Biochemist: The target is a MaoC-like domain-containing protein from Dialister, possibly just one domain of it, and the binder is a 94-residue minibinder.

Target sequence: MAEGDAFRHFYKGESMKELMKALCTAWKEEWQGMVMGGLRYSRGEGDTYEPCKVSCSGRRIFRVRVTKGTAAMSILLFPPSQKAGKERNGEGALWRRFSAEEVRSFSLSLGDHNAIHQTPRPVVSGFQIVLALAEGKNFNTFHIRFHHPLYAGEAVYLKQEGKTIYGFSQVLCFEAVIE

Starting binder: SPEKFEELFDRLMELFEDNEDFQEILRKAQRKMKKAKRKKDEDDDYDFDDILFELLLEVLDEIANSDDGTEEDIRKAREIKFDMMELEFDDFEQ

Modelled complex:
């Protein structure tokens, strides 16, 4: 029985956060300053007490994967782009803002030492966006792509078209499919 | 592995064949791809796959941010970018 058992109690955000912490613990120096271009998460049924396993590859674009039992998370790390996004009249409902304090505190909670989260105007972590989007949802897969950095303080608007959730500041920042 | 990105590039050339501004973007990218392929042939350590991947991302972003793009063009470019990312994840997980 998985339901109600304290040792088998299972929260979707906690599962992903555990994998994210493992990724941050394994963070290589050569990944400093890189931006997350995409993240893919999947899980099967049940919890596991097996330790996380991290693997990676790439020299210019890095692919990093962490697994724990039937759960897996993969990310793509890209060099930062200096190109400005095209300003969009993004439709959607106001979702939230991420304060600079909130962004820095989240990075601390993961052990995430990526320098882009430590500036006076920090970039919001892709992991933070993922956990915020996943809150309160039941799913087995989570795919997200990041098109432009989201900075602390910016208002974020969400627009859903079919299975896809689009996230806007003044530009399209991300799009996700949660199933 | 590099063949998947070359196929995606050919798909872009076909998909946007009626837009001359996008064709110019794609032709510039095609020239860069040929230059990178020659360098790959000269240097076994040259990471051709990542160069192609980054180049295609740049092309797709340029099309999606173009003033000459319709909403349909922007949607197509984002869809192709999604497919490209999924292929990369699938390839890594082999």
């Amino acid at each position: 029985m998985a339901e109600g058992d304290a040792f088998r109690h299972f929260y979707k955000g906690e599962s992903m956060k555990e994998l994210m912490k493992a990724l941050c613990t394994a963070w290589k120096e050569e990944w400093q300053g890189m931006v997350m271009g995409g993240l893919r998460y999947s899980r099967g049924e049940g919890d596991t007490y097996e330790p996380c396993k991290v693997s990676c590859s790439g020299r210019r674009i890095f692919r990093v994967r962490v697994t724990k039992g039937t759960a897996a998370m993969s990310i793509l790390l890209f060099p930062p782009s200096q190109k400005a996004g095209k300003e969009r009249n993004g439709e959607g409902a106001l979702w939230r803002r991420f304060s600079a304090e909130e962004v820095r505190s989240f990075s601390l909670s993961l052990g995430d030492h990526n320098a882009i989260h430590q500036t006076p105007r920090p970039v919001v972590s892709g992991f933070q966006i993922v956990l915020a989007l996943a809150e309160g949802k039941n799913f087995n897969t989570f795919h997200i792509r990041f098109h432009h950095p989201l900075y602390a303080g910016e208002a974020v608007y969400l627009k859903q078209e079919g299975k896809t959730i689009y996230g806007f500041s003044q530009v399209l920042c991300f799009e996700a499919v949660i199933e | 592995s590099p063949e998947k990105f070359e196929e995606l590039f050919d798909r872009l050339m076909e998909l946007f064949e009626d837009n001359e501004d996008f064709q110019e973007i794609l032709r510039k990218a095609q020239r860069k791809m040929k230059k990178a392929k020659r360098k790959k042939d000269e240097d076994d350590d040259y990471d051709f796959d990542d160069i192609l991947f980054e180049l295609l991302l740049e092309v797709l972003d340029e099309i999606a941010n173009s003033d000459d793009g319709t909403e349909e063009d922007i949607r197509k470019a984002r869809e192709i970018k999604f497919d490209m990312m999924e292929l990369e994840f699938d390839d890594f997980e082999q």

What is the site like?

Structural biologist: It spans several strands and neighboring loops. The target's Ile61, Leu76 and Phe78 offer hydrophobic surface, while Arg40, Arg59, Arg60, Arg63, Arg65 and Arg145 supply positive charge. The binder meets it mainly with helices 3 and 4. Every structure here, and every verdict on whether a mutation helps binding, is computed rather than measured.

Biochemist: What happens with the binder mutations Asp45 to Trp, Phe53 to Tyr, Glu88 to Asp and Glu93 to Leu?

Structural biologist: Asp45 hydrogen-bonds through its backbone to target Arg59, and Phe53 rests on Ile61, Leu76 and Phe78. Glu88 pairs with target Arg63, and Glu93 with Arg40 and Arg65. This design scores far below the start and has no reliable placement. Disturbed salt bridges may contribute, but no mutation can be singled out.

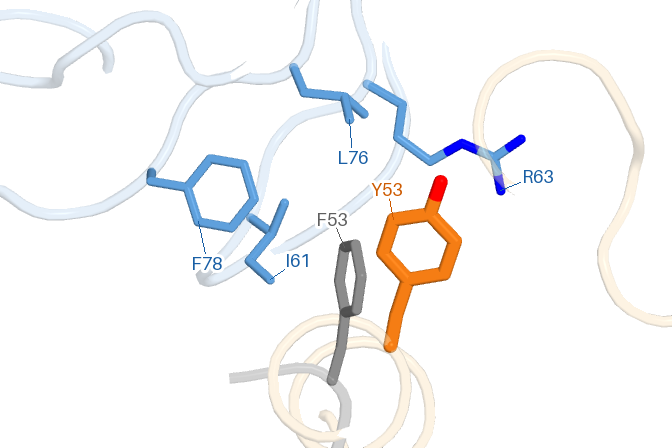
Phe53 to Tyr near target Ile61, Arg63, Leu76 and Phe78, with the old side chain gray, the new one orange and target residues blue. The close-ups each come from a single predicted structure, whose polar contacts are dashed; the discussion ignores those that don't recur across predictions.

Biochemist: And Ile51 to Trp?

Structural biologist: Ile51, in helix 3, lies against target Arg60. The mutation is predicted to be tolerated, without gain, so the start remains the current lead. Trp makes the same contact, suggesting that extra bulk has room but little use.

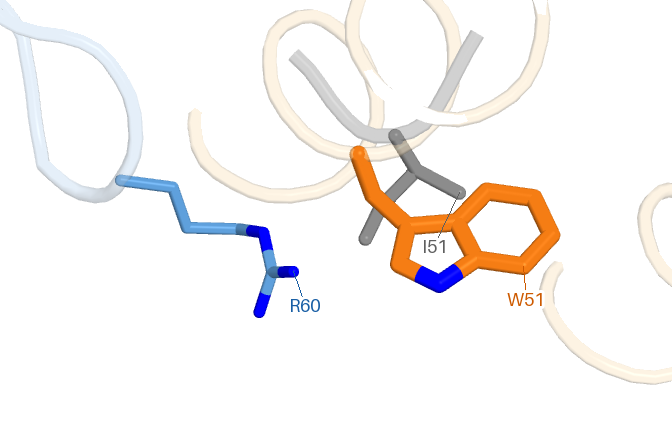
Ile51 to Trp beside target Arg60.

Biochemist: What about Leu57 to Met, Lys81 to Leu, Asp90 to Ser and Phe92 to Trp?

Structural biologist: In that order, they contact the target's Phe78, His147, Arg40 and the stretch from Arg63 to Arg65. The design is far less likely to bind, by the model, and finds no convincing pose. Losing Lys81's hydrogen bond and Asp90's salt bridge could matter, as could crowding by Trp.

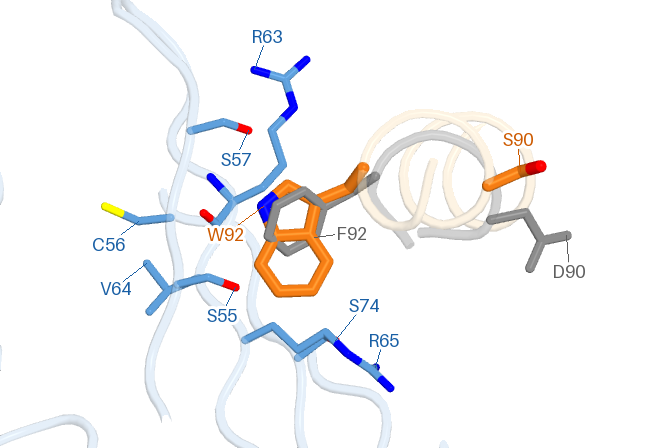
Phe92 to Trp and Asp90 to Ser, overlaid on the earlier pose near target Arg63, Val64 and Arg65.

Biochemist: Suppose we combine Asp50 to Leu, Leu57 to Trp and Phe89 to Gln.

Structural biologist: Asp50 hydrogen-bonds to the backbone of target Arg60 and Ile61 and pairs with Arg63. Leu57 touches target Phe78, while Phe89 covers Gly38 to Arg40 and Ser74 to Leu76. The predicted loss is large, with no dependable pose. Plausibly, Leu cannot replace the carboxylate's bonds, nor Gln the ring's broad packing.

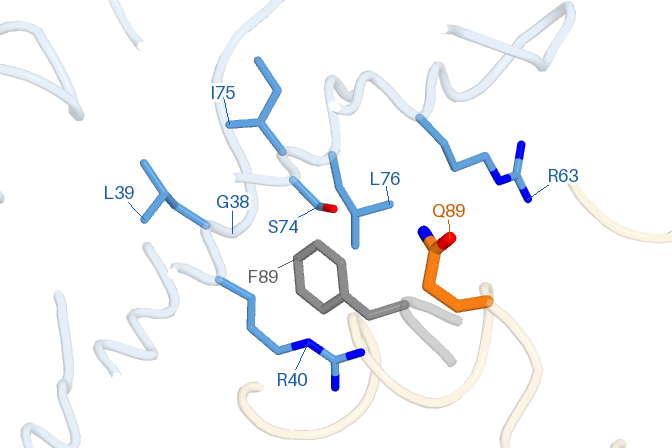
Phe89 to Gln, overlaid on the earlier pose near target Gly38, Arg40, Ser74 and Leu76.

Biochemist: How does Glu88 to Tyr do alone?

Structural biologist: Glu88, in helix 4, forms a salt bridge with target Arg63 and leans on Leu76. The design is predicted to bind worse. Tyr touches both and adds a backbone hydrogen bond to Arg63, but that arginine loses its salt bridges to both binder positions 88 and 50. Charge pairing seems worth more here than added packing.

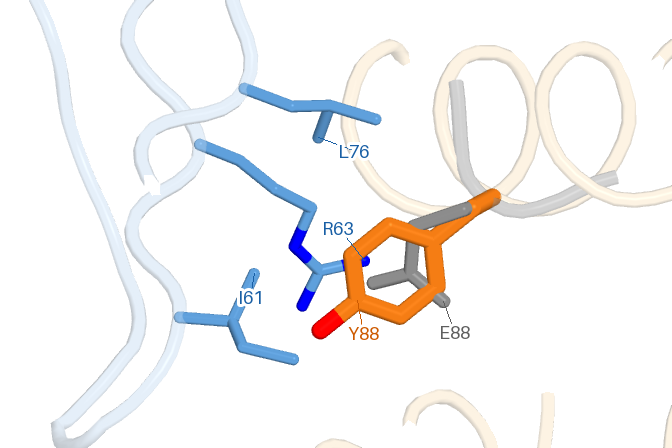
Glu88 to Tyr among target Ile61, Arg63 and Leu76.

Biochemist: And Phe92 to Tyr?

Structural biologist: Phe92 lies along target Arg63, Val64 and Arg65. Adding the hydroxyl is predicted to be damaging. Tyr keeps that packing and gains hydrogen bonds to target Ser55 and the Arg63 backbone, so the contacts don't explain the loss.

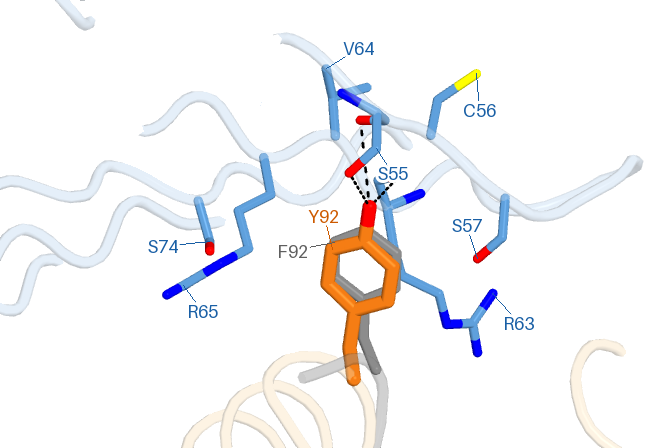
Phe92 to Tyr near target Ser55, Arg63, Val64 and Arg65.

Biochemist: What does Asp47 to Trp do?

Structural biologist: This binder loop residue only grazes target Arg59 and Arg60. The design scores about level with the start, which stays the current lead. Trp settles against Arg60, and binder Asp44 pairs with Arg59 while Asp45 loses its bond there. The loop appears to trade comparable contacts.

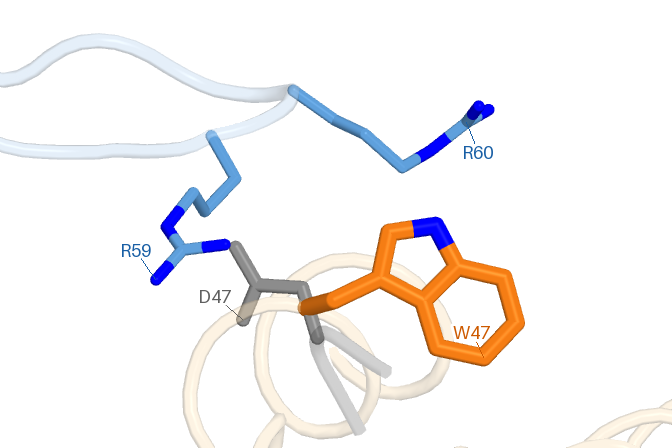
Asp47 to Trp beside target Arg59 and Arg60.

Biochemist: What about Glu58 to Arg?

Structural biologist: Glu58, in helix 3, makes only glancing contact with target Lys83. The mutation is a predicted gain, and this design becomes the current lead. Arg hydrogen-bonds to the backbone of target Pro79 and Pro80 and lies against Ser81. Its long side chain probably helps by reaching carbonyls to which Glu cannot donate.

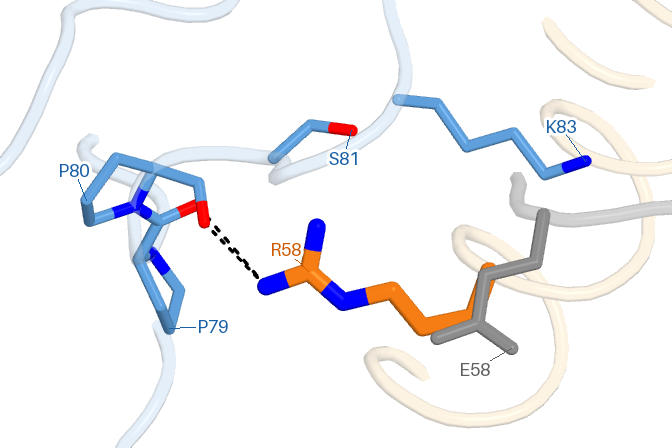
Glu58 to Arg near target Pro79, Pro80, Ser81 and Lys83.

Biochemist: With Arg58 in place, how do Ile51 to Ser, Glu86 to Asp and Phe89 to Arg fare?

Structural biologist: Ile51 touches target Arg60, Glu86 bridges Arg40 and Arg145, and Phe89 covers the strands beside Leu76. The design scores far below the current lead, with no trustworthy pose. I suspect Arg89, which replaces a well-packed ring with positive charge beside target Arg40, though it isn't isolated.

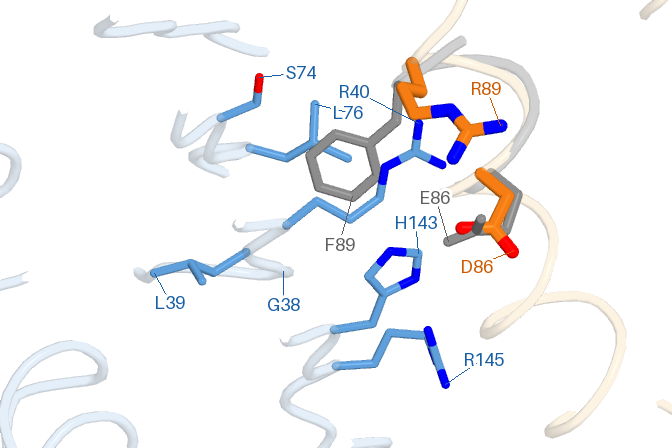
Phe89 to Arg and Glu86 to Asp, overlaid on the earlier pose near target Arg40, Leu76 and Arg145.

Biochemist: And Phe53 to Tyr, Glu62 to Ile, Glu86 to Tyr and Glu93 to Met?

Structural biologist: Phe53 sits on target Ile61 and Phe78, and Glu62 brushes Lys83. Glu86 and Glu93 share target Arg40, also pairing with Arg145 and Arg65 respectively. The combination is predicted to bind far worse and cannot be placed reliably. Stripping acids from the arginine cluster is one likely cause, and a hydroxyl at 53 may be another.

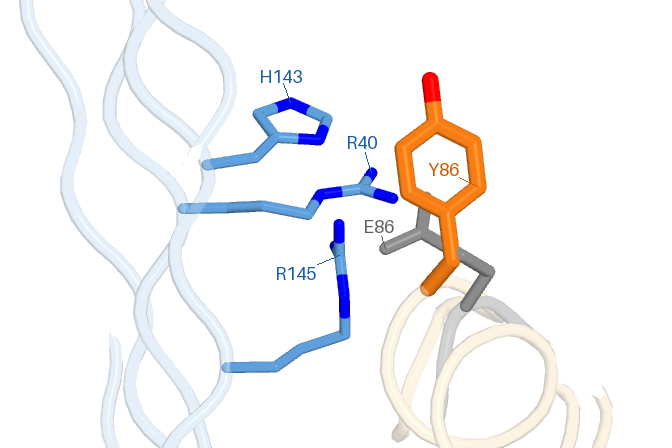
Glu86 to Tyr, overlaid on the earlier pose near target Arg40, His143 and Arg145.

Biochemist: What comes of Asp61 to His, Arg78 to Glu, Glu86 to Asp and Phe92 to Met?

Structural biologist: Asp61 has no lasting contact, and binder Arg78 touches target Leu172 while sitting near the like-charged Arg88. Glu86 bridges target Arg40 and Arg145, and Phe92 rests on Cys56 and Arg63 to Arg65. This design is more likely to bind, by the model, and becomes the current lead.

The pose shifts. His61 meets target Phe78 and hydrogen-bonds to the Pro79 backbone, Glu78 touches His147, Asp86 keeps both salt bridges, and Met92 fits against Arg63, Ser74 and Leu76. Relieved repulsion and new packing may both help, but the credit belongs to the set.

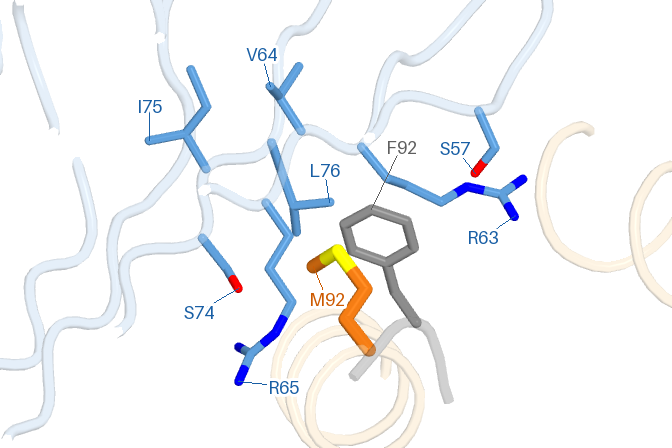
Phe92 to Met near target Arg63, Arg65, Ser74 and Leu76.

Biochemist: From there, what about Glu54 to Leu, Asn65 to Ala and Gly69 to Ala?

Structural biologist: Glu54 hydrogen-bonds to the target backbone from Arg59 to Ile61, Asn65 touches Ser81, and Gly69 has no stable partner. Together the mutations are predicted to be advantageous, and all carry into the new current lead. The pose moves again, with Leu54 against target Arg60, Ile61 and Pro79, Ala65 against Lys83, and Ala69's backbone bonded to Lys86. Hydrophobic packing may outweigh the lost hydrogen bonds, though the effects aren't separated.

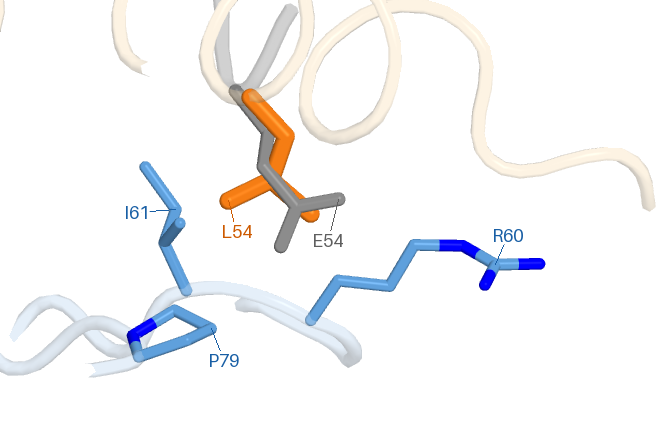
Glu54 to Leu near target Arg60, Ile61 and Pro79, with the old binder overlaid on the new pose.

Biochemist: Consider Asp47 to Ser, Glu78 to Arg, Met85 to Pro and Glu88 to Trp.

Structural biologist: Asp47, Glu78 and Glu88 now pair with the target's Arg60, Arg88 and Arg63 respectively, and Met85 lies on Gly37 and Leu76. The result is a large predicted loss, without a credible pose. Those salt bridges become impossible, and proline probably disrupts helix 4.

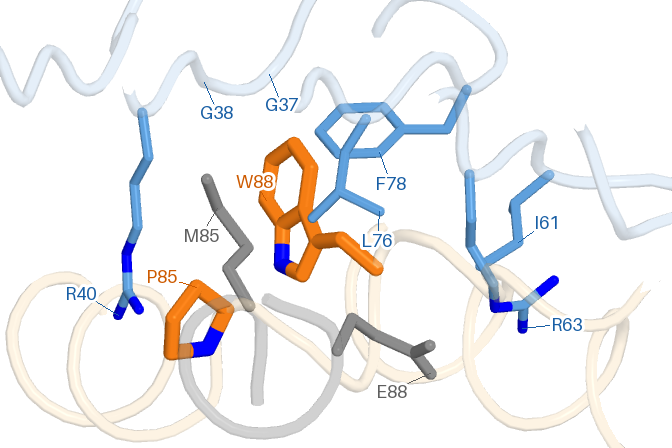
Glu88 to Trp and Met85 to Pro, overlaid on the earlier pose near target Gly37, Arg63 and Leu76.

Biochemist: And Glu62 to Ile, Ala69 to Glu and Asp86 to Glu?

Structural biologist: Glu62 skims target Lys83, Ala69's backbone bonds to Lys86, and Asp86 bridges Arg40 and Arg145. The design is far less likely to bind, by the model, and its placement is uncertain. The contacts offer no clear reason, especially since Glu86 made those same bridges earlier.

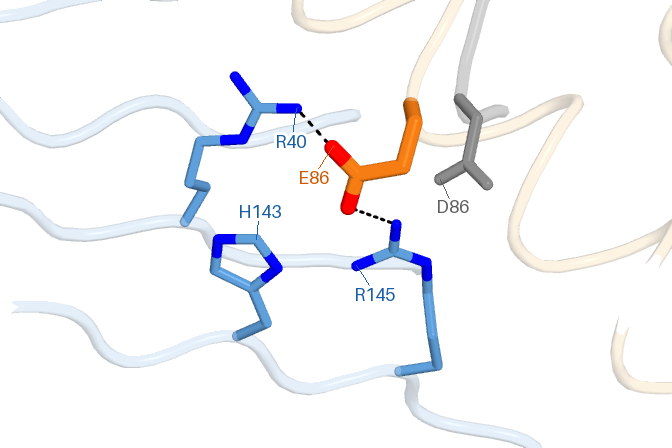
Asp86 to Glu near target Arg40, His143 and Arg145.

Biochemist: How does Leu57 to Tyr compare?

Structural biologist: Leu57 rests on target Phe78. The design scores below the current lead. Tyr still touches Phe78, and binder His61 gains contacts, but Asp67 loses its bond to target Lys86 and Glu78 its bridge to Arg88. The larger ring may unsettle the neighboring interface.

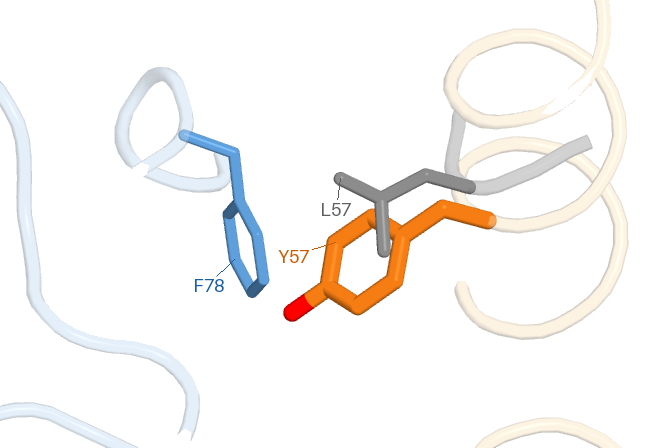
Leu57 to Tyr beside target Phe78.

Biochemist: What about Phe82 to Arg?

Structural biologist: Phe82, in helix 4, lies against target Arg145 and His147. Predicted binding is about unchanged, and the current lead stands. Arg gains a salt bridge with target Glu175 but sits close to the positive Arg145, so attraction and repulsion may cancel.

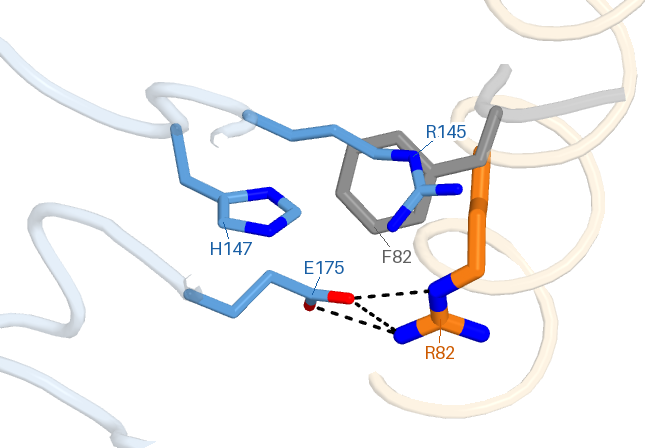
Phe82 to Arg near target Arg145, His147 and Glu175.

Biochemist: And Phe82 to Arg together with Asp47 to Pro, Leu57 to Tyr and Arg75 to Lys?

Structural biologist: Phe82 and Leu57 sit as just described, Asp47 touches target Arg59 and pairs with Arg60, and Arg75 has no regular partner. The set is predicted to be tolerated, leaving the current lead in place. Pro47 keeps the packing without the charge, Tyr57 stays on Phe78, Lys75 remains free, and Arg82 again reaches Glu175. Something may offset Tyr57's cost, but the contacts don't identify it.

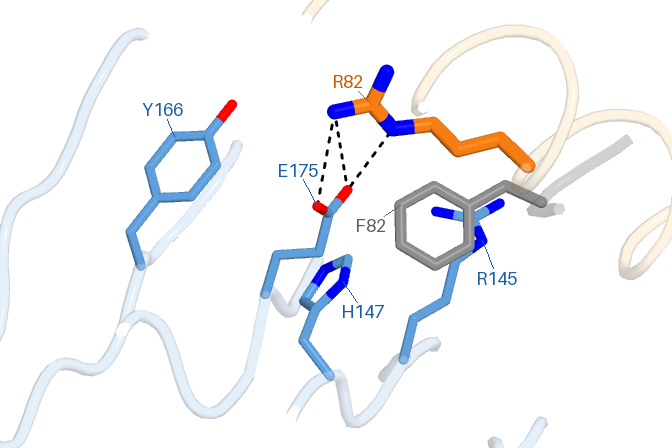
Phe82 to Arg near target Arg145, His147, Tyr166 and Glu175.

Biochemist: What about Asp47 to Pro, Ile51 to Val, Phe82 to Arg and Met85 to Leu?

Structural biologist: Asp47 contacts target Arg59 and Arg60, Ile51 touches Arg60, Phe82 meets Arg145 and His147, and Met85 covers Gly37 and Leu76. This design is predicted to bind better and becomes the current lead. Pro47 stays against its arginines, Val51 nearly lets go of Arg60, Arg82 pairs with Glu175, and Leu85 packs against Arg145. Since Arg82 alone was neutral, the gain probably depends on the other mutations or their combination.

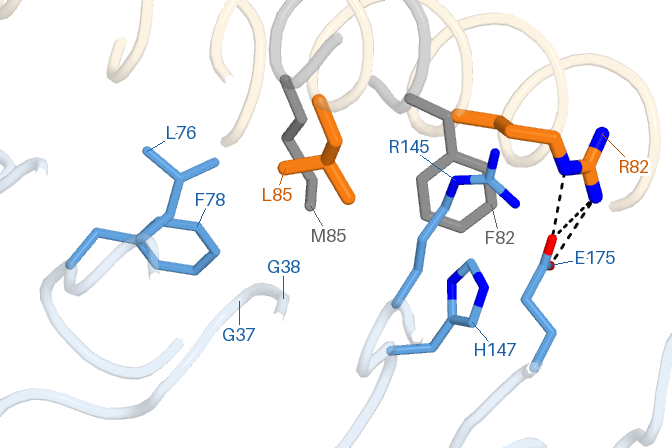
Met85 to Leu and Phe82 to Arg near target Gly37, Leu76, Arg145 and Glu175.

Biochemist: Which design is best overall?

Structural biologist: That one, which scores far above the start and has a confidently predicted interface. It carries Pro47, Val51, Leu54, Arg58, His61, Ala65, Ala69, Glu78, Arg82, Leu85, Asp86 and Met92, although Arg58's earlier contacts do not persist.

Final binder: SPEKFEELFDRLMELFEDNEDFQEILRKAQRKMKKAKRKKDEDDDYPFDDVLFLLLLRVLHEIAASDDATEEDIRKAEEIKRDMLDLEFDDMEQ

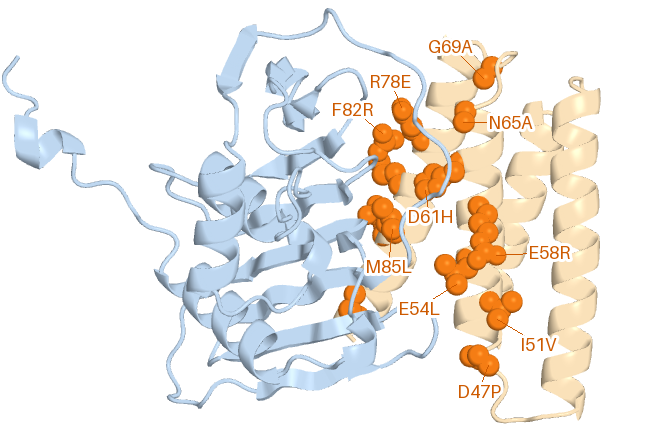
The whole final complex, with the target pale blue, the binder pale orange and side chains that differ from the start as orange spheres.

Biochemist: So what does this target want from a binder?

Structural biologist: The predictions favor hydrophobic packing bordered by acids. Binder Phe53, Leu54 and Leu57 cover the target's Ile61, Phe78 and Pro79, while Phe89 and Met92 cover the strands around Leu76. Among the acids, binder Asp50 and Glu88 pair with target Arg63, Asp86, Asp90 and Glu93 with Arg40, Asp86 also with Arg145, and Glu78 with Arg88. At the edge, binder His61 hydrogen-bonds to target Ser81, and the backbone at 66, 67 and 69 to Lys86. Positions 47, 51 and 82 accept varied side chains.

The predictions disfavor Tyr at 88 or 92, and at 57 when introduced alone. Removing the acids around target Arg40, making position 89 polar or putting proline at 85 also looks risky, though that evidence comes only from combined mutations.